The target is the DNA mismatch repair protein MutT from Bacillaceae, with the sequence: MFTYTLCFIKRKDEILLLNREKPQWMGAWNGVGGKIEREEEPLKNIIREMKEETGLLFKKEDVHYKGTLSWSDVGNTYYDGLYLFVAELPEQIPYVTPIKTAEGILDWKKIEWILHHENVGVANLSYFLETILSDQEIYEHAFIYEEDQVVQFKKKLLNQSLESV

The starting design is a 71-residue minibinder: QRRLSALESYLRRLVMFGFFDYDDVDPDNEQDARDAFKDALGHDPTEEELEEFIEVVRRGQAENRRLAGLQ

Predicted starting complex, target first:
């Protein structure tokens, strides 16, 4: 069971990303999400987190489970991960960015910009974002780190939909 | 060019995702540090783990103050 959730809110060709101001070297853009509370289902968690962090309220049918992202170190000492989601915001719903929030800065970013091979302003999104936006299959996206560096990435097919905890 | 332990590297990843904040922990309060460790790592710490965790938290807090432009 993974501890966290992460969601990419999509409207047309843009993703709403959050920059959660970090130490100077770590100010990268990522999705919204948080820690799953005791006895809280991942889907309910991410809907709650999206409301808290963006003010947007999504219905369950507009939030799609897209697999998992896991992380470990090369020694396999600390292992955890998150449930990945994509939420669809209808084009007609206005949401003007950038927005300064308590969590950081929210801004719409073009998917083309996010996936650009020279982009250094996003987290490790290029490893998995295109897959979760377009692929019918769902995967575990497994990251293995040495210190702060991704030294191995594996994509493992998942055979089942999101399971209840 | 200090090498990072597995614990420090893991906590830095949580910070990057916004899932952990060094400043939410009182490193001078042993019970608070134990609770924060359990919340972040999912199990009660050994004494060695707790000692390292407190050191990592102190370093992270010091770095946050340095980056905030303190004199």
């Amino acid at each position: 069971m993974f501890t966290y959730t992460l969601c990419f809110i999509k409207r047309k060709d843009e993703i709403l990303l959050l920059n959660r101001e970090k130490p100077q070297w770590m100010g990268a853009w990522n999705g919204v999400g948080g820690k799953i509370e005791r006895e809280e289902e991942p889907l309910k968690n991410i809907i709650r987190e999206m409301k808290e962090e963006t003010g947007l309220l999504f219905k369950k049918e507009d939030v799609h489970y897209k697999g998992t992202l896991s992380w470990s170190d090369v020694g396999n000492t600390y292992y955890d991960g998150l449930y990945l989601f994509v939420a669809e915001l209808p084009e007609q719903i206005p949401y003007v960015t950038p927005i300064k929030t308590a969590e950081g800065i929210l801004d719409w970013k073009k998917i083309e910009w996010i996936l650009h091979h020279e982009n250094v302003g996003v987290a490790n999104l290029s490893y998995f974002l295109e897959t979760i936006l377009s692929d019918q299959e769902i995967y575990e996206h497994a990251f293995i780190y040495e210190e702060d560096q991704v030294v191995q990435f594996k994509k493992k097919l998942l055979n089942q939909s999101l399971e209840s905890v | 060019q200090r090498r990072l332990s597995a614990l420090e590297s893991y906590l830095r990843r949580l910070v990057m995702f916004g899932f952990f904040d060094y400043d939410d922990v009182d490193p001078d309060n042993e019970q608070d540090a134990r609770d924060a460790f359990k919340d972040a790592l999912g199990h009660d710490p050994t004494e060695e783990e707790l000692e390292e965790f407190i050191e990592v938290v102190r370093r992270g807090q010091a770095e946050n103050r340095r980056l905030a432009g303190l004199q």

The site on the target combines strand residues, including Tyr4, Lys35, Trp71, Asp80, Leu82 and Tyr145, with loops carrying Arg20, Lys22 to Trp25, Tyr78, Glu147 and Asp148. The binder meets it mainly through its first helix and the flanking loops, with lesser contacts from its second and third helices.

All structures and changes in binding here are computed predictions, not measurements. Each variant makes replacements in the binder and is compared with the parent, the best design so far.

Problem. Binder Arg3 forms a salt bridge with target Glu147, and binder Leu14 rests on target Tyr4. What do R3H and L14Y do?

Solution. Predicted binding is reduced. Tyr14 adds contact with target Trp71 and a hydrogen bond to target Asp80, but His3 holds nothing steadily and the binder shifts, losing contacts along its first helix. The larger ring may be hard to fit, though the lost salt bridge could also matter.

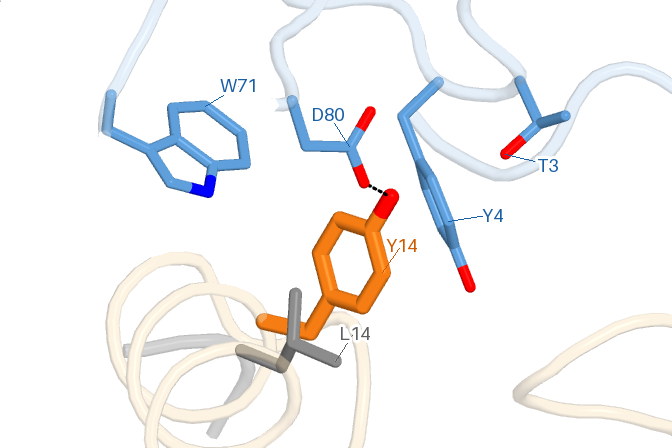
L14Y beside target Tyr4, Trp71 and Asp80, with the old side chain gray, the new one orange and target residues blue. Throughout, dashed lines are the polar contacts of just the one model drawn; only those that persist from model to model count as bonds in the text.

Problem. Binder Phe19 lies against target Tyr4, Gly34, Trp71 and Leu82, and binder Leu41 against target Tyr78. What follows from F19M and L41K?

Solution. The variant is predicted to bind far worse. Lys41 still reaches Tyr78, but Met19 loses Trp71 and Leu82. A flexible methionine probably fills this hydrophobic patch less well than a broad ring.

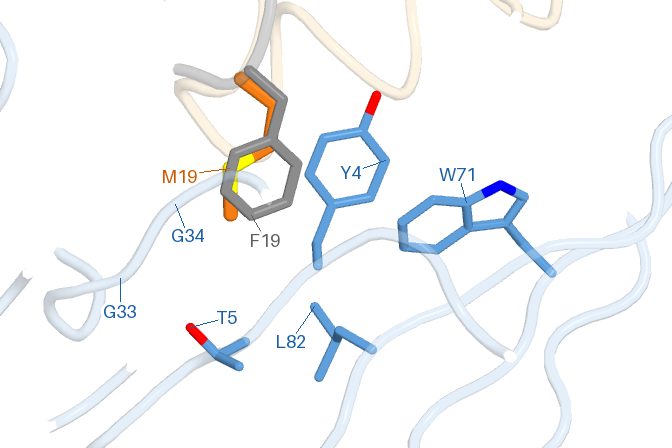
F19M with target Tyr4, Gly34, Trp71 and Leu82.

Problem. Binder Arg12 pairs with target Asp148, while binder Gly18 grazes target Arg20. How does R12D with G18Q fare?

Solution. Predicted binding is essentially unchanged. Asp12 loses the salt bridge, while Gln18 hydrogen-bonds to Arg20 and touches target Trp25. Binder Phe17 gives up its own backbone bond to Arg20, so gains and losses may cancel.

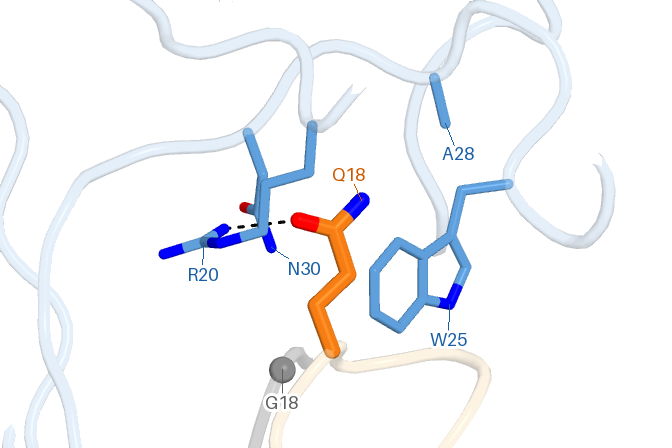
G18Q with target Arg20 and Trp25.

Problem. Binder Leu4 touches target Glu147, and binder Phe17 sits on target Trp71 and Leu82, its backbone bonded to target Arg20. What about L4F and F17W?

Solution. Predicted binding stays about level. Phe4 adds a backbone hydrogen bond to Glu147. Trp17 keeps Trp71 and hydrogen-bonds to target Tyr145, but leaves Leu82 and Arg20, apparently trading one set of contacts for another.

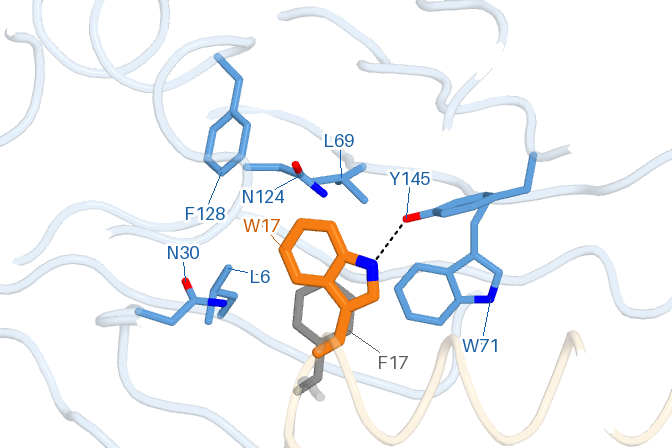
F17W among target Leu69, Trp71, Asn124 and Tyr145.

Problem. Binder Ser9 lies against target Glu147, and binder Asn64 just brushes target Pro23. What happens with S9K and N64K?

Solution. Predicted binding is greatly reduced. The binder finds no reliable placement, so there are no contacts from which to tell which lysine is responsible.

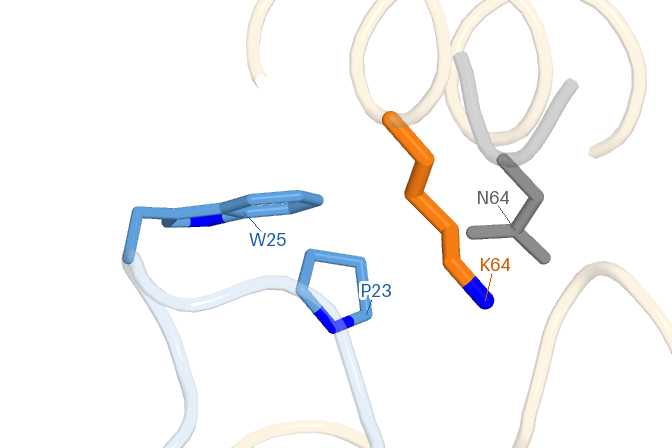
N64K near target Pro23 and Trp25.

Problem. Binder Arg12 pairs with target Asp148, and binder Leu41 touches target Tyr78. What is the effect of R12Y and L41V?

Solution. The variant is predicted to bind about as well as the parent. Tyr12 finds no lasting partner, and Val41 keeps Tyr78. The salt bridge from position 12 seems dispensable in this parent.

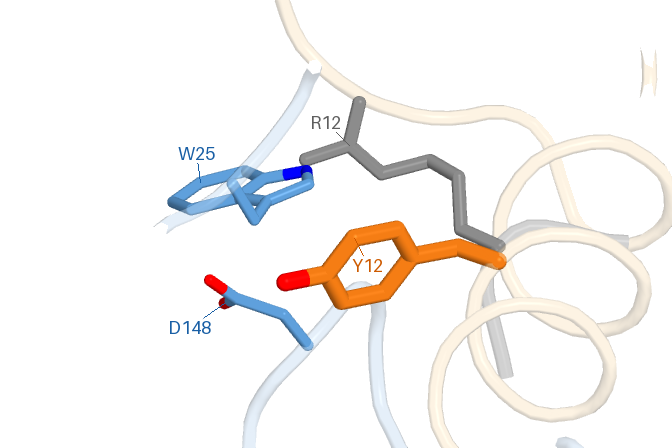
R12Y with target Trp25 and Asp148.

Problem. Binder Val15 and Glu63 scarcely reach target Lys22 and Gln24, respectively. Where do V15I and E63F lead?

Solution. Predicted binding hardly moves. Ile15 settles on target Trp25, while Phe63 remains at the fringe of Gln24. Extra hydrophobic bulk seems to bring little at this loop.

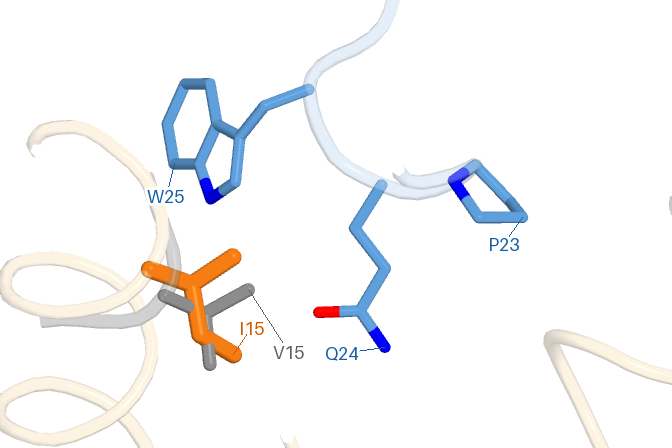
V15I beside target Pro23, Gln24 and Trp25.

Problem. Binder Ser9 touches target Glu147, and binder Arg13 lies along target Trp71 and Tyr145. How do S9R and R13N change things?

Solution. The variant is predicted to bind worse. Arg9 turns to Tyr145, and Asn13 keeps both rings and hydrogen-bonds to Tyr145, but binder Phe19 loses Trp71. Both variants with a long, basic side chain at position 9 lose ground, hinting that a small one suits it, though neither tests this alone.

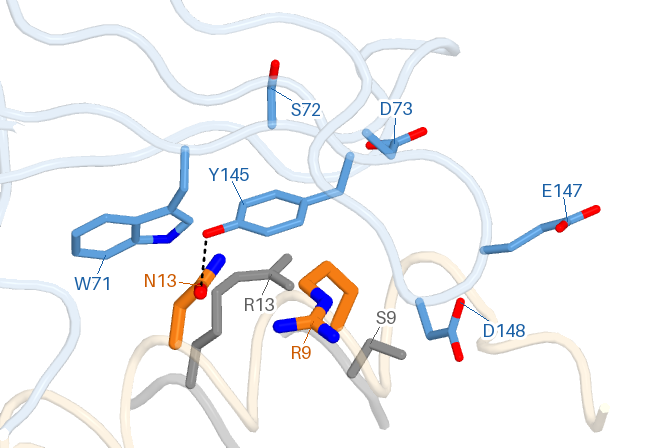
R13N and S9R with target Trp71, Tyr145 and Glu147.

Problem. Binder Leu14 rests on target Tyr4, and binder Leu41 on target Tyr78. What comes of L14I with L41K?

Solution. Predicted binding is about the same. Ile14 touches both Tyr4 and target Trp71, while Lys41 makes no steady contact. Since L41K is tolerated here, F19M is the likelier cause of the earlier large loss.

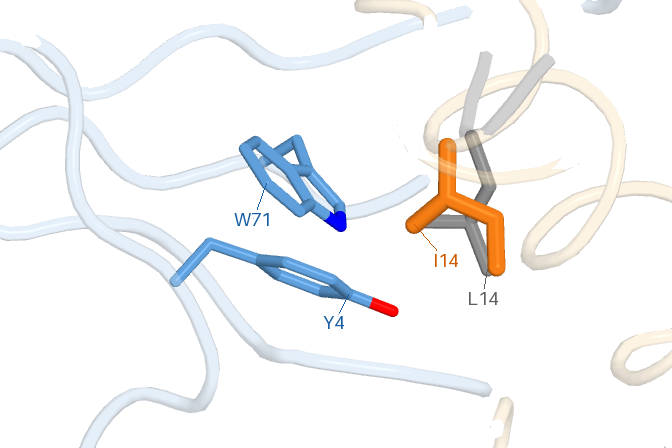
L14I with target Tyr4 and Trp71.

Problem. Binder Arg12 bridges to target Asp148, and binder Met16 lightly touches target Tyr145. What do R12A and M16V bring?

Solution. Predicted binding is reduced. Ala12 loses the bridge, and Val16 lies on target Trp25. Other replacements of Arg12 were tolerated, so suspicion leans toward valine, whose branched side chain is less suited to a helix.

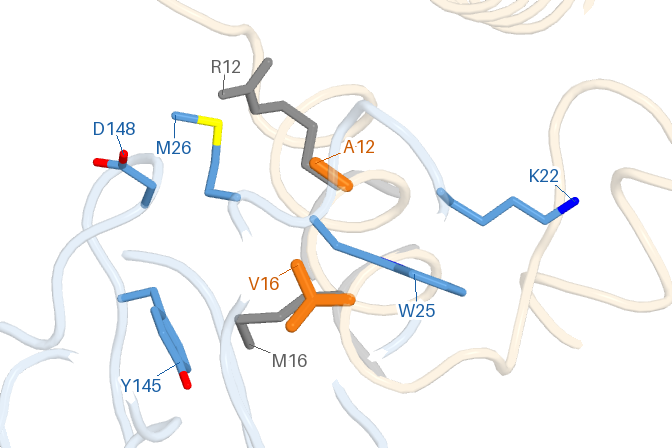
M16V and R12A with target Trp25, Tyr145 and Asp148.

Problem. Binder Val15 grazes target Lys22, and binder Leu41 touches target Tyr78. How does V15D with L41V compare?

Solution. Predicted binding is improved, and this variant becomes the parent. Asp15 forms a salt bridge with Lys22 and a hydrogen bond to target Trp25. Binder Arg12 gains a hydrogen bond to target Gln24, and the backbone of binder Phe20 gains one to Lys22. Val41 keeps Tyr78 and appeared earlier without benefit, so the carboxylate, complementing a positive charge and a hydrogen-bond donor, probably drives the gain.

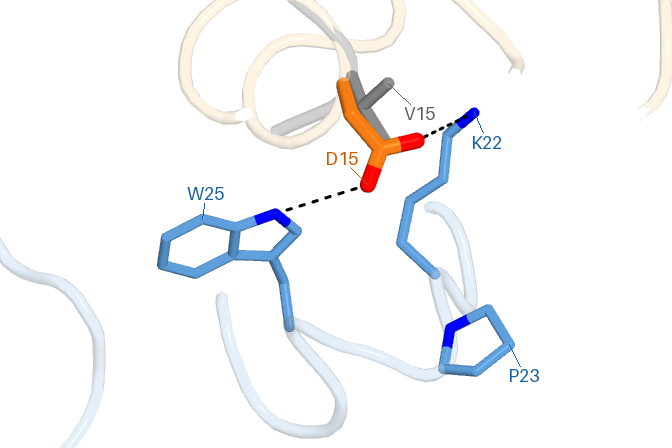
V15D with target Lys22, Pro23 and Trp25.

Problem. Binder Leu4 touches target Glu147, and binder Met16 now rests on target Trp25. What results from L4A and M16P?

Solution. This variant is predicted to bind much worse. Ala4 hardly reaches Glu147, Pro16 leaves Trp25, and binder Arg12 loses its hydrogen bonds to target Gln24 and Trp25. Proline lacks the backbone NH that a helix uses, and plausibly distorts this stretch.

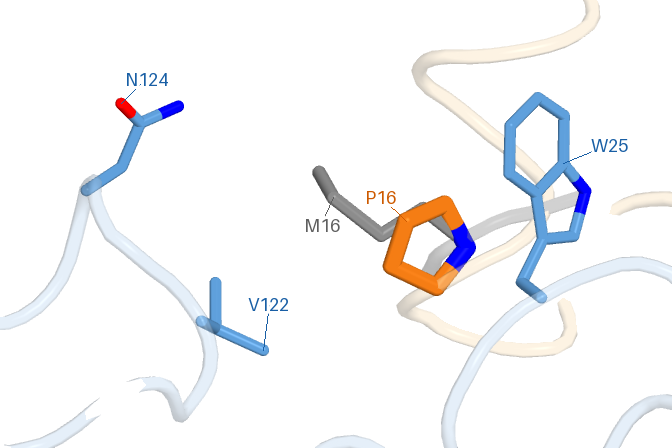
M16P near target Trp25, Val122 and Asn124.

Problem. Binder Tyr22 and Ala40 only skim target Gln24 and Tyr4, respectively. What about Y22H and A40F?

Solution. Predicted binding is reduced. Both new residues remain peripheral, yet binder Gly60 and Glu63 lose hold of Gln24. The direct contacts do not explain this; the binder's own packing may be disturbed.

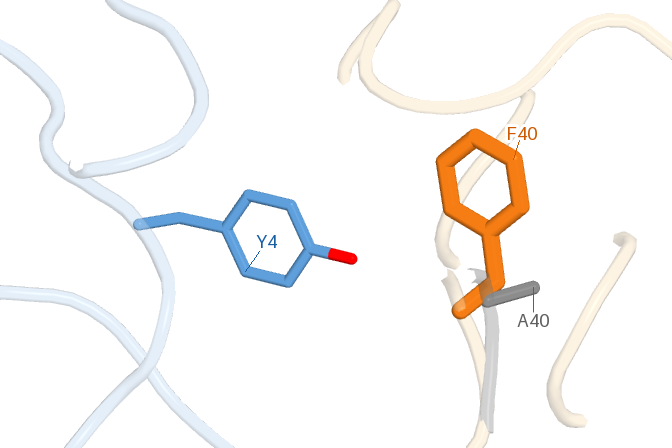
A40F near target Tyr4.

Problem. Binder Leu7 lies on target Tyr78, and binder Gly18 brushes target Arg20 and Lys22. What do L7M and G18Y do?

Solution. The variant is predicted to bind worse. Met7 keeps Tyr78 and Tyr18 lies against both basic residues, but binder Phe17 loses its bond to Arg20 and binder Asp21 its salt bridge with Lys22. Glutamine was tolerated at position 18 in the earlier parent; a ring may crowd these polar pairings.

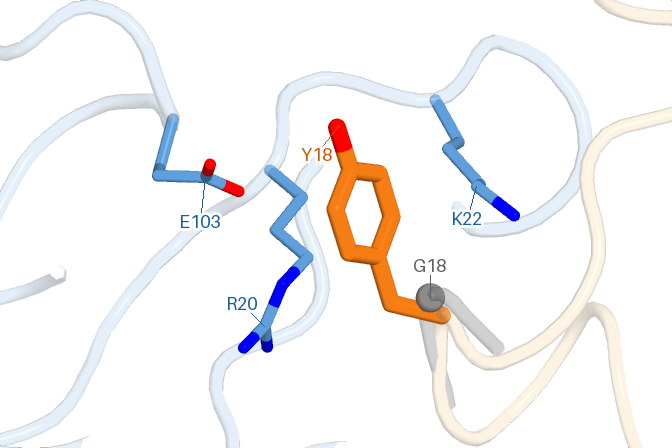
G18Y with target Arg20, Lys22 and Glu103.

Problem. Binder Arg2 barely reaches target Glu147, while binder Asp15 bonds to target Lys22 and Trp25. What follows from R2Q and D15L?

Solution. Predicted binding is reduced. Gln2 has no stable contact, and Leu15 touches target Gln24 and Trp25 without either polar bond. Alongside valine and isoleucine, this suggests that position 15 gains more from charge pairing than from hydrophobic contact.

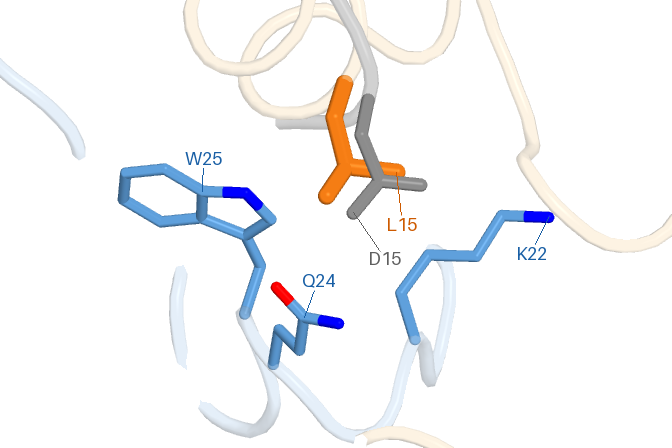
D15L with target Lys22, Gln24 and Trp25.

Problem. Binder Phe17 contacts target Arg20, Trp71 and Leu82, and binder Asn64 now touches target Pro23 and hydrogen-bonds to target Gln24. How do F17W and N64W fare?

Solution. The pair is predicted to bind worse. Trp17 again keeps Trp71 but leaves Arg20 and Leu82, while Trp64 retains only Pro23. F17W was tolerated before, so losing the asparagine's hydrogen bond may matter, though the parent also differs.

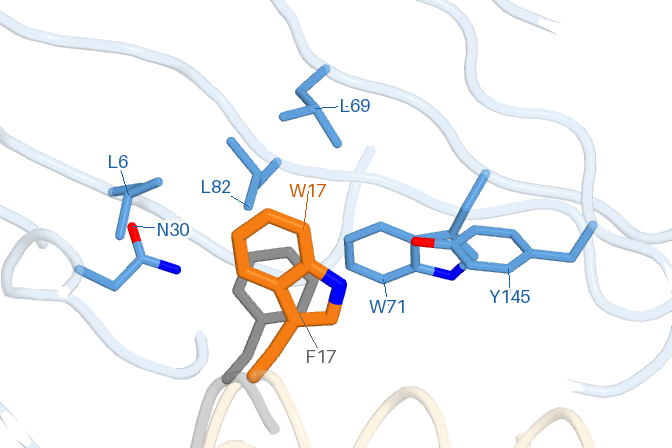
F17W among target Leu6, Asn30, Leu69, Trp71 and Leu82.

Problem. Binder Arg12 now engages target Gln24, Trp25 and Asp148, and binder Asp21 pairs with target Lys22. What happens with R12Y and D21A?

Solution. Predicted binding is sharply reduced. Tyr12 merely touches Asp148, and Ala21 has no steady partner. R12Y cost little earlier, so either arginine matters more with its added bonds, or the second acid at Lys22 is important, or both.

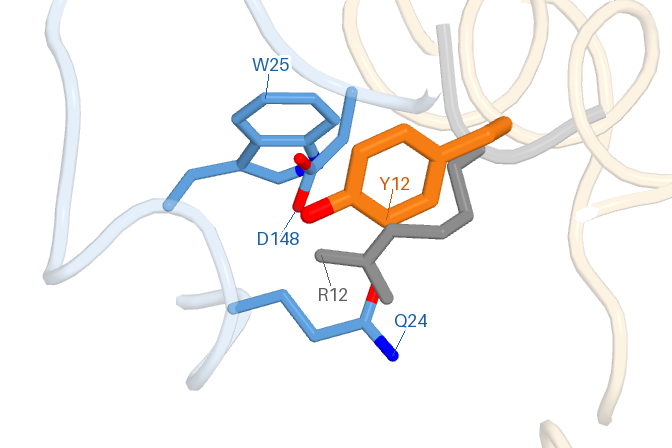
R12Y with target Gln24, Trp25 and Asp148.

Problem. Binder Ala6 touches target Tyr78, while binder Ala36 has no regular contact with the target. What comes of A6Y and A36G?

Solution. The variant is predicted to bind better and becomes the parent. Tyr6 keeps Tyr78 and spreads over target Asp73, Val74 and Gly75, while binder Tyr10 gains target Asp80. Gly36 still stands apart. The ring covering surface beyond alanine's reach is the likely explanation, although the replacements are not tested separately.

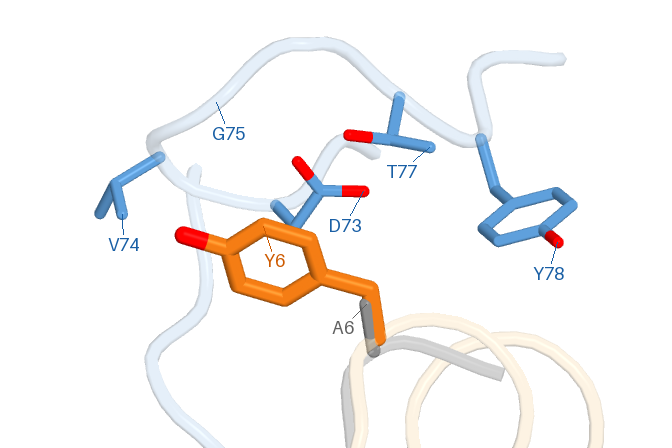
A6Y with target Asp73, Val74, Gly75 and Tyr78.

Problem. Binder Asp39 holds target Lys35 by a salt bridge and a backbone hydrogen bond, and binder Val41 touches target Tyr78. What do D39K and V41R do?

Solution. Predicted binding is reduced. Arg41 keeps Tyr78, but Lys39 retains only the backbone bond, and binder Tyr6 loses target Val74 and Gly75. Placing a positive charge beside Lys35 probably turns attraction into repulsion.

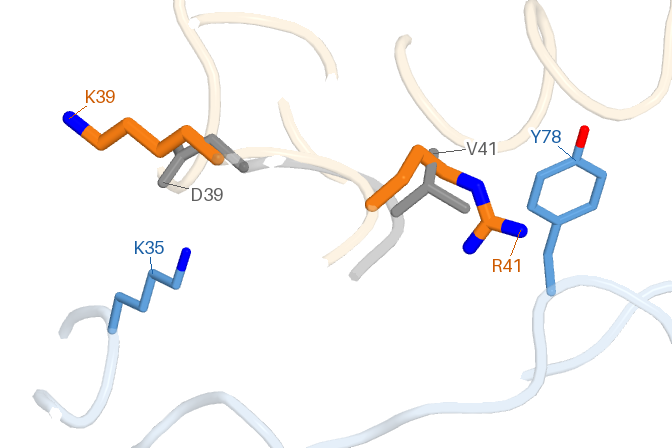
D39K and V41R with target Lys35 and Tyr78.

The best design carries A6Y, V15D, A36G and L41V. It has a confidently modelled interface and is predicted to bind far better than the starting design: QRRLSYLESYLRRLDMFGFFDYDDVDPDNEQDARDGFKDAVGHDPTEEELEEFIEVVRRGQAENRRLAGLQ

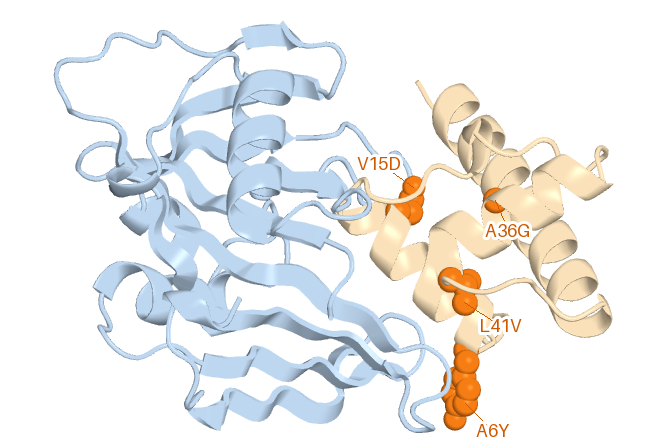
The final complex, with the target pale blue, the binder pale orange and the side chains that differ from the start as orange spheres.

For this target, the predictions favor a hydrophobic center with matched charges around it. Binder Phe19, Phe17, Tyr10 and an aliphatic residue at position 14 cover the patch formed by target Tyr4, Trp71 and Leu82, and a tyrosine at binder position 6 extends the coverage from target Asp73 to Tyr78. Acids at binder positions 15 and 21 meet target Lys22, and one at position 39 meets target Lys35. Binder Arg12 links target Gln24, Trp25 and Asp148, while binder Asn64 offers an amide to Gln24. Binder position 41 appears tolerant.

With the caution that every replacement is tested in a pair, the predictions argue against losing the ring at binder position 19, removing or reversing those acids, and placing proline or valine at 16, long basic side chains at 9, or bulky rings at 14, 18 and 64.